Researcher: How does an antibody grip a patch that mixes charged, polar and greasy side chains across helices and loops? That is the problem on this TfoX/Sxy family protein from Bacteroidota.

The target sequence is MAYDELLADRIRHILKSRHVVFTEKKMMGGIGFMVDDKLCIGIFRNELMCRVHPEKMPDYLERTGARQMMHGKRQMKGYLNIADEGFDMDSDLEFWVQACLLFNPLAKSSKKKK

The starting Fv is VH: EVQLVQSGAEVKKPGESLKISCKGSGYTFTNYWIHWVRQAPGQRLEWMGSISTRDGEPAYNQKFKDRFVFSLDTSVSTAYLQISSLKAEDTAVYYCARQDQLAIAYWGQGTTVTVSS VL: DIQMTQSPSSVSASVGDRVTITCSASQGIGNYLNWYQQKPGKAPKLLIYHASVLQSGVPSRFSGSGSGTDFTLTISSLQPEDFATYYCQYDYSSSRTFGGGTKLEIK

A model of the two together, with the target as the first chain:
């Protein structure tokens, strides 16, 4: 199994409840939920991948299960990994989805833009 | 610019039906949910429900599960509200509005519906 | 169902005044609270979303605060064009509920 399918269903439910149109892109070991053609929130194996306001990272990193996302030894500003204890409660998962949605309008696309 | 343009005012008698259109422009129509909100004269705004423009799935406020039908024609970027068996209490302004990622942000101009004998 | 209660139901104030409008939810709603302005004969206009975030193009004299059950819209220096009715709105899931409105009249 490449990623947690039950977590994906929980995310789908929240995004639909928030009236958010999204698409899904499968990736190696994971899945990305794309909003406005930009990565919003994702799953890698059994963890969340969150794209959030870089200015709010210090506060977010204090939450249970939250860790700075790394690419090798480099910190990816505005990206978090959330371990399962950080989203086990539905209210915690809803918090992370909302944090990602707050940043998404400001996010830059990783794909080419017109 | 993002615009929602609704069909014109309707004057109807009880028992008749009507269909309000809401045409979106200035954005990709299938990327955003459409909401329907009504406002009876002198009353608060009342959320009637929404429809996903990607798959056409409606979600109704329980109060509006009867006689009110949401639909789409994505080929012309248009959402519809159909009201059947009109009653005098259906007299209101009906708004369509577009969901942003975070809120209902863009509103149509409203369609005034008057139901009287 | 979540109920939204606004107060006051109406307020009269002078240009330049600081005006505060409150909204209470019947249970905790986090920050899923928006504020709208509606002028007579016009569609609502989004002012504030996520309790405190100012919508693009809205004057900075508008601000929102609160979380959980108690929320406040503040106009720091009232202008003549601010005559309107103001609505709070809970905006999560299939239970979207507007408050009863606060009519702001300018003396």

Modeller: Buried polar groups need partners to replace water, and greasy ones need a close fit. Every structure and binding outcome here is computed, not measured. Numbering is sequential along the heavy chain (HC), light chain (LC) and target.

Initially, HC W33, H35, S50 and Q99 and LC R96 surround target H19. LC D91 pairs with target R18, while HC L102 lies against target L101 and L102.

Researcher: Does LC S93N tend to improve or spoil binding?

Modeller: It is predicted to improve it, so it stays. The contacts don't explain why: this CDR-L3 position trades a backbone hydrogen bond with target S17 for a glancing touch, and LC Y92 leaves target R18.

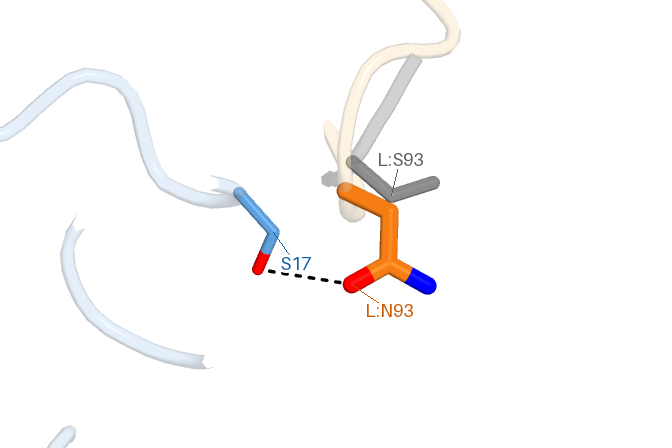
LC S93N near target S17, with the old side chain gray, the new one orange and the target blue. Dashes in these pictures mark polar contacts in a single prediction; the discussion ignores those that don't recur across predictions.

Researcher: Is HC S50A/R54H worth it?

Modeller: Probably; a gain is predicted, and both carry forward. These CDR-H2 changes give up hydrogen bonds to target H19 and the F22 backbone, though histidine still rests on target V21. HC W47 now meets target H19, HC Q101 reaches target L101, and HC E57 forms a salt bridge with target K16. Those gains may outweigh the lost bonds.

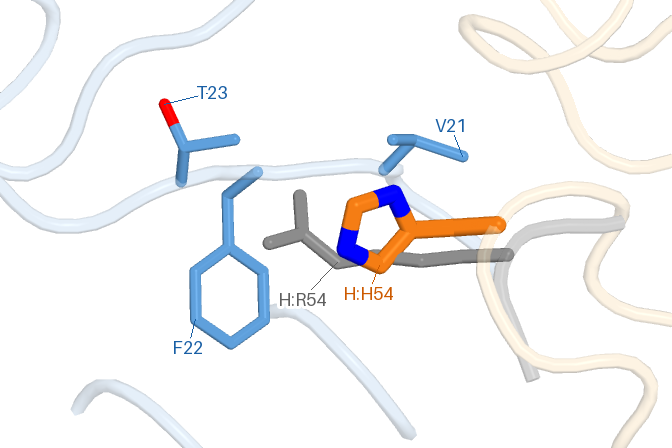
HC R54H beside target V21, F22 and T23.

Researcher: True or false: HC Q101T with LC Y49F/H50N/R96F changes binding very little.

Modeller: False; predicted binding deteriorates sharply. In CDR-H3, threonine bonds to the target L101 backbone but loses glutamine's contacts with V35 and N104. LC F49 still covers target L102, whereas LC N50 no longer does. LC F96 touches target H19 but cannot hydrogen-bond to it as arginine does. Any of these losses could contribute.

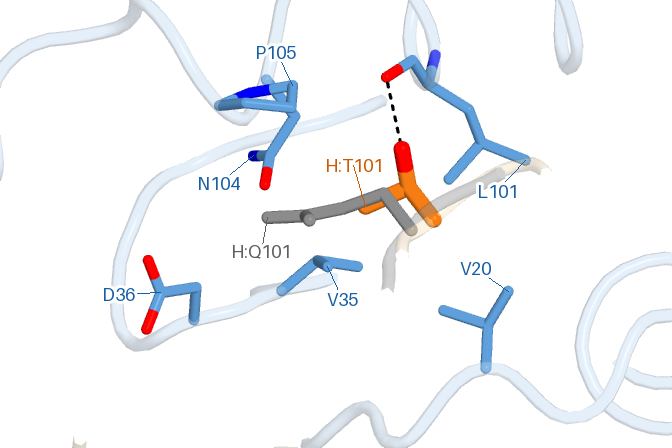
HC Q101T with target V20, V35, D36, L101, N104 and P105.

Researcher: Your verdict on HC N31Y/L102N with LC Y32S: help, hindrance or neither?

Modeller: A predicted help, and all are kept. Tyrosine in CDR-H1 lies against target D36 and D37, adding surface where asparagine makes little contact. HC N102 gives up target L102 but bonds to the L101 backbone. The small LC S32 lets go of target R18 and Q98. No single change can take the credit.

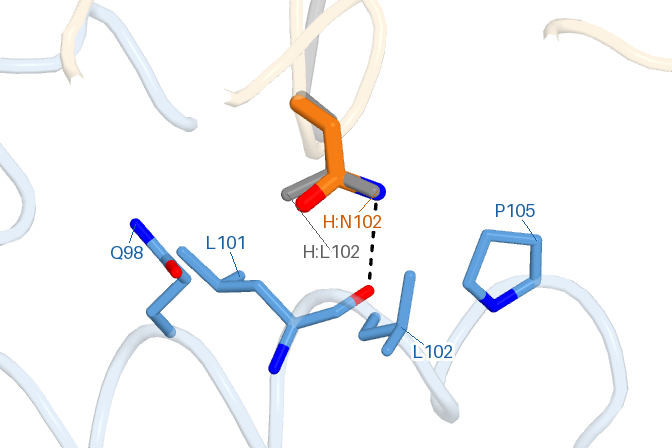
HC L102N with target Q98, L101, L102 and P105.

Researcher: Does HC Q101V with LC S94D weaken or strengthen the grip?

Modeller: It weakens the modelled grip, so both are set aside. Valine retains contact with target V35, L101 and P105 but cannot make glutamine's hydrogen bond to N104. In CDR-L3, aspartate loses serine's backbone bond with target S17. New bonds elsewhere apparently fail to compensate.

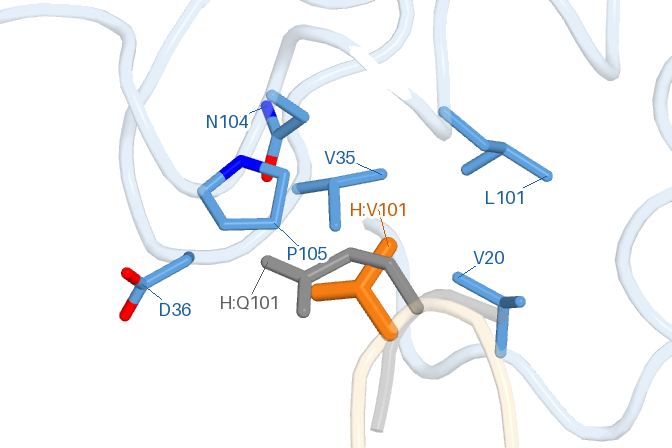
HC Q101V with target V20, V35, D36, L101, N104 and P105.

Researcher: Does HC Y32K/A59N/N102L with LC S94D improve or spoil binding?

Modeller: Predicted binding improves, making this the best design so far. HC K32 turns a hydrogen bond with target D36 into a salt bridge, and HC N59 adds a hydrogen bond to target H19. The restored leucine spreads over target Q98, L101 and L102, a good chemical match for that largely greasy helix face. LC D94 keeps the backbone bond to target S17 this time, so its behavior seems to depend on context.

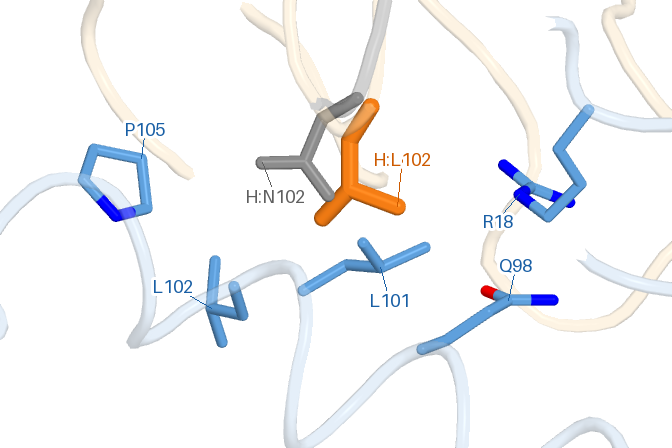
HC N102L with target R18, Q98, L101, L102 and P105.

Researcher: Is HC P58T with LC Y92I worth it?

Modeller: Not for binding; little change is expected, and neither is adopted. HC position 58 has no lasting target contact either way. Isoleucine loses tyrosine's contact with target E94, and LC D94 loses its backbone bond to target S17, suggesting that both contacts are dispensable.

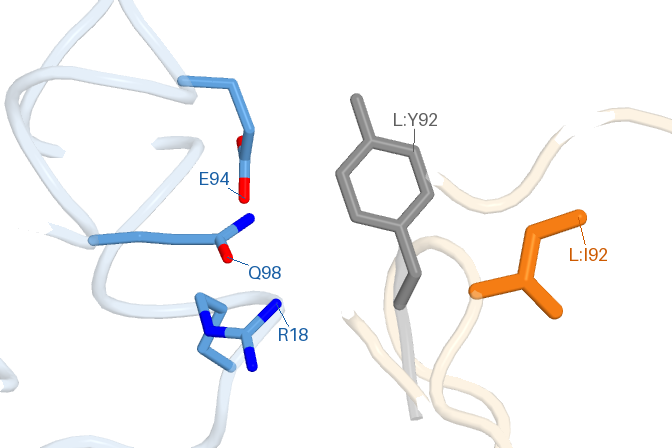
LC Y92I near target R18, E94 and Q98.

Researcher: True or false: HC K32R/D100G/Q101V with LC Y92I changes binding very little.

Modeller: False; predicted binding improves, and all carry forward. Arginine preserves the salt bridge to target D36. Valine keeps only target P105, shedding glutamine's bonds to D36 and N104, while HC G100 and LC I92 have no steady contacts. However, HC L102 now nestles against target R18 and bonds to it through the backbone, and LC R96 switches from the target R18 backbone to that of S17. Glycine may let CDR-H3 settle differently, but no candidate isolates that.

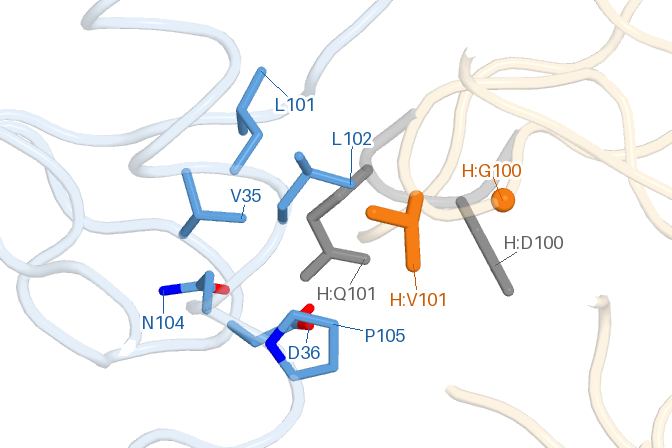
HC D100G/Q101V with target V35, D36, L101, L102, N104 and P105.

Researcher: What is your verdict on LC S32Y?

Modeller: A predicted hindrance, so serine stays. Tyrosine in CDR-L1 rests against target R18 and Q98, which serine only grazes. But HC L102 stops packing against target R18, and LC R96 loses its bond to target S17 and sits near the like charge of R18. The ring probably gains its contacts at its neighbors' expense.

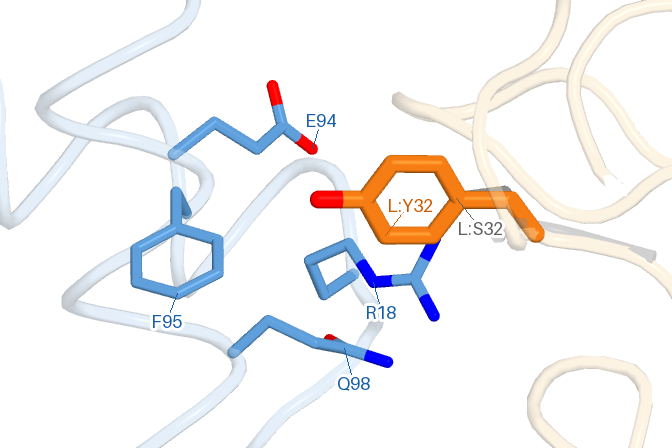
LC S32Y with target R18, E94, F95 and Q98.

Researcher: Does HC V101T with LC H50Q weaken or strengthen the grip?

Modeller: It is expected to weaken it. Threonine adds target L101 to its P105 contact, but HC L102 loses its hold on target R18. In CDR-L2, glutamine preserves the hydrogen bond to target Q98 without the histidine ring's packing on Q98 and L102. Keeping that bond alone appears insufficient.

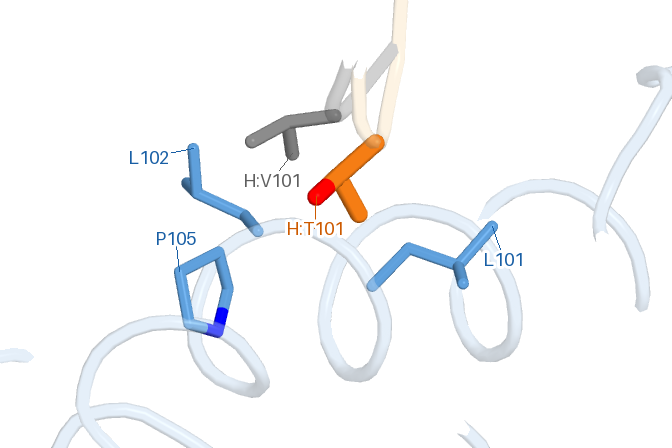
HC V101T with target L101, L102 and P105.

Researcher: Does HC A50L tend to improve or spoil binding?

Modeller: It spoils predicted binding badly, and no reliable bound arrangement emerges. Alanine sits directly against target H19, among the residues enclosing that ring. There is probably too little room for leucine.

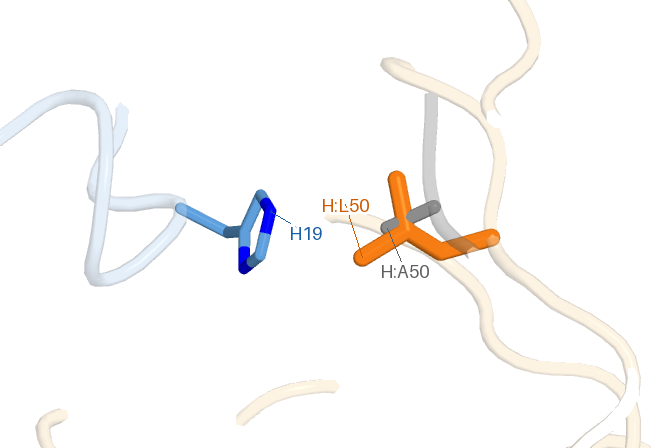
HC A50L beside target H19.

Researcher: Is HC A50S/H54R with LC S32L worth it?

Modeller: Probably not; predicted binding falls steeply. Serine regains its hydrogen bond to target H19, but HC N59 loses its own and HC W47 loses contact with that ring. HC R54 still meets target V21, though HC W33 no longer does. LC L32 only brushes target R18 and Q98. Disturbed packing around target H19 is a plausible cause.

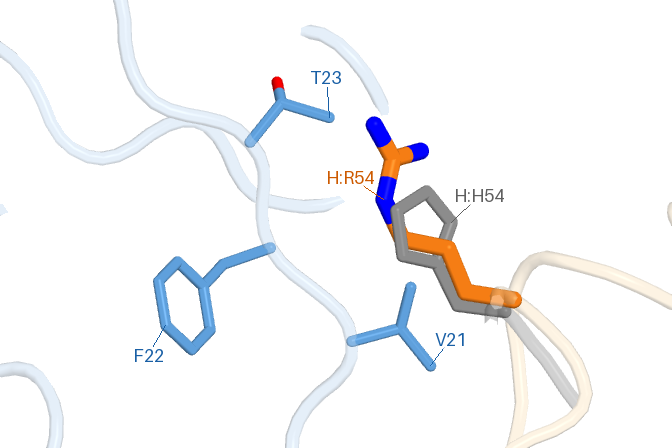
HC H54R beside target V21, F22 and T23.

Researcher: True or false: HC Y31N/R32Y/W33R changes binding very little.

Modeller: False; predicted binding is far worse, and the antibody docks differently. CDR-H1 leaves target H19, V20, V21, D36 and D37. HC N31 and Y32 instead meet target R63, and HC R33 pairs with target D59. Losing both the tryptophan's broad face and the salt bridge to target D36 may unseat the original pose.

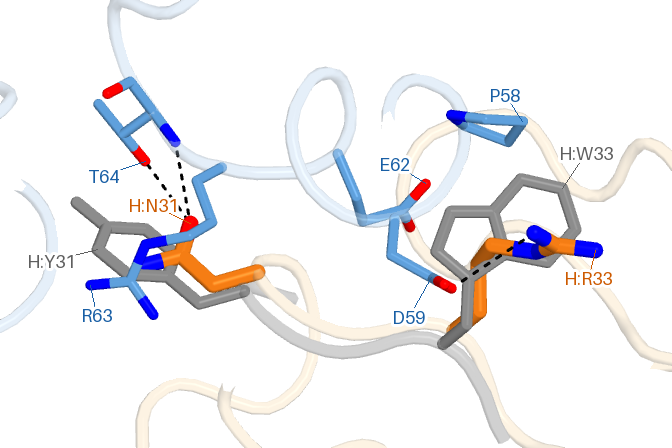
HC Y31N/W33R with target P58, D59, E62, R63 and T64, the old binder laid onto the new pose.

Researcher: Your verdict on HC Y31Q/L102F with LC H50D/D94S?

Modeller: A large predicted hindrance. Glutamine loses tyrosine's packing on target D36 and D37 and its bond to D37. Phenylalanine keeps target Q98 and L101 but loses R18 and L102. LC D50 scarcely reaches target Q98 or L102, and a charge is a poor match for leucine. LC S94 still touches target S17. With several contacts eroded together, the blame can't be divided.

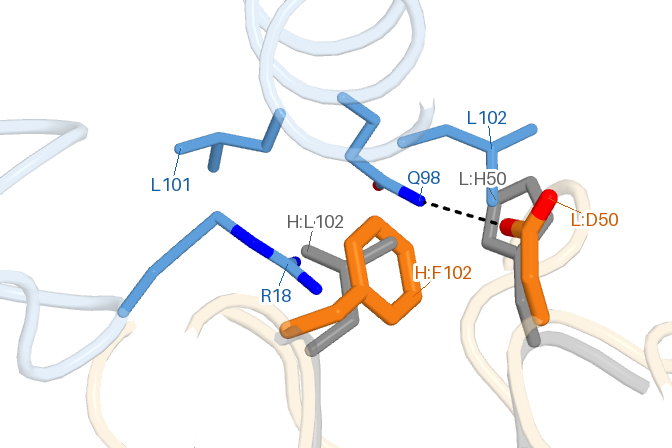
HC L102F and LC H50D with target R18, Q98, L101 and L102.

Researcher: Does HC A50N/S52H/N59K with LC Y49R weaken or strengthen the grip?

Modeller: It greatly weakens the predicted grip, leaving no trustworthy pose from which to read contacts. The HC changes add bulk near target H19 and V21 and replace an asparagine that bonds to H19, while LC R49 introduces charge near target L102. Crowding would fit the result for HC A50L, but remains an inference.

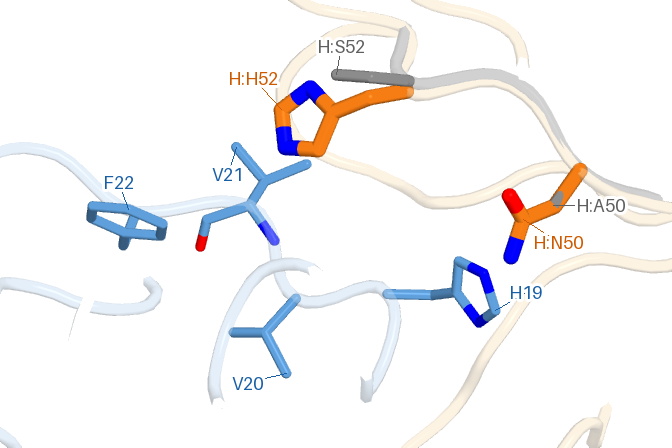
HC A50N/S52H with target H19, V20, V21 and F22, the variant laid onto the earlier design's pose.

Researcher: Which design comes out best overall?

Modeller: The candidate that adds HC K32R/D100G/Q101V and LC Y92I. Its modelled interface is confident, and its predicted binding is far better than at the start. Altogether it carries HC N31Y/Y32R/S50A/R54H/A59N/D100G/Q101V and LC Y32S/Y92I/S93N/S94D.

Its sequence is VH: EVQLVQSGAEVKKPGESLKISCKGSGYTFTYRWIHWVRQAPGQRLEWMGAISTHDGEPNYNQKFKDRFVFSLDTSVSTAYLQISSLKAEDTAVYYCARQGVLAIAYWGQGTTVTVSS VL: DIQMTQSPSSVSASVGDRVTITCSASQGIGNSLNWYQQKPGKAPKLLIYHASVLQSGVPSRFSGSGSGTDFTLTISSLQPEDFATYYCQYDINDSRTFGGGTKLEIK

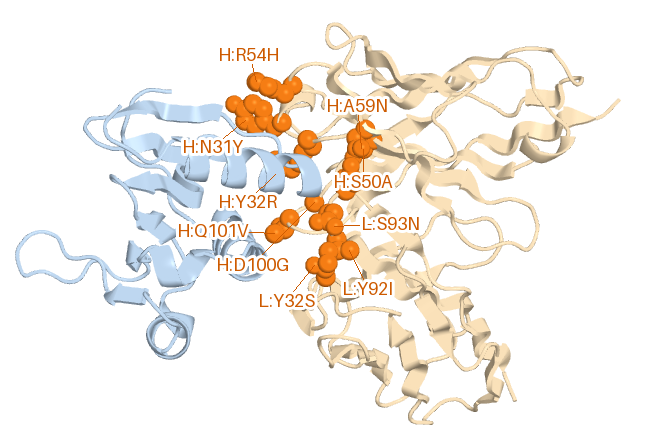
The whole final complex, with the target pale blue, the binder pale orange and side chains that differ from the start as orange spheres.

Researcher: So what does this target want from a binder?

Modeller: The predictions favor a snug enclosure for target H19: aromatic HC W33, H35 and W47, a small alanine at HC 50, and hydrogen bonds from HC N59 and LC R96. For target D36 and D37, they favor tyrosine at HC 31 and a positive charge at HC 32. Acidic HC E57 and LC D91 answer target K16 and R18, while leucine at HC 102 and histidine at LC 50 cover the helix around target Q98 and L102. Many of these preferences rest on grouped changes or on contacts alone.

The clearest things to avoid, each tested singly, are leucine's bulk at HC 50 and tyrosine at LC 32 in this setting. The predictions also discourage stripping the aromatics from CDR-H1, or adding a contact that displaces those around target R18 and H19.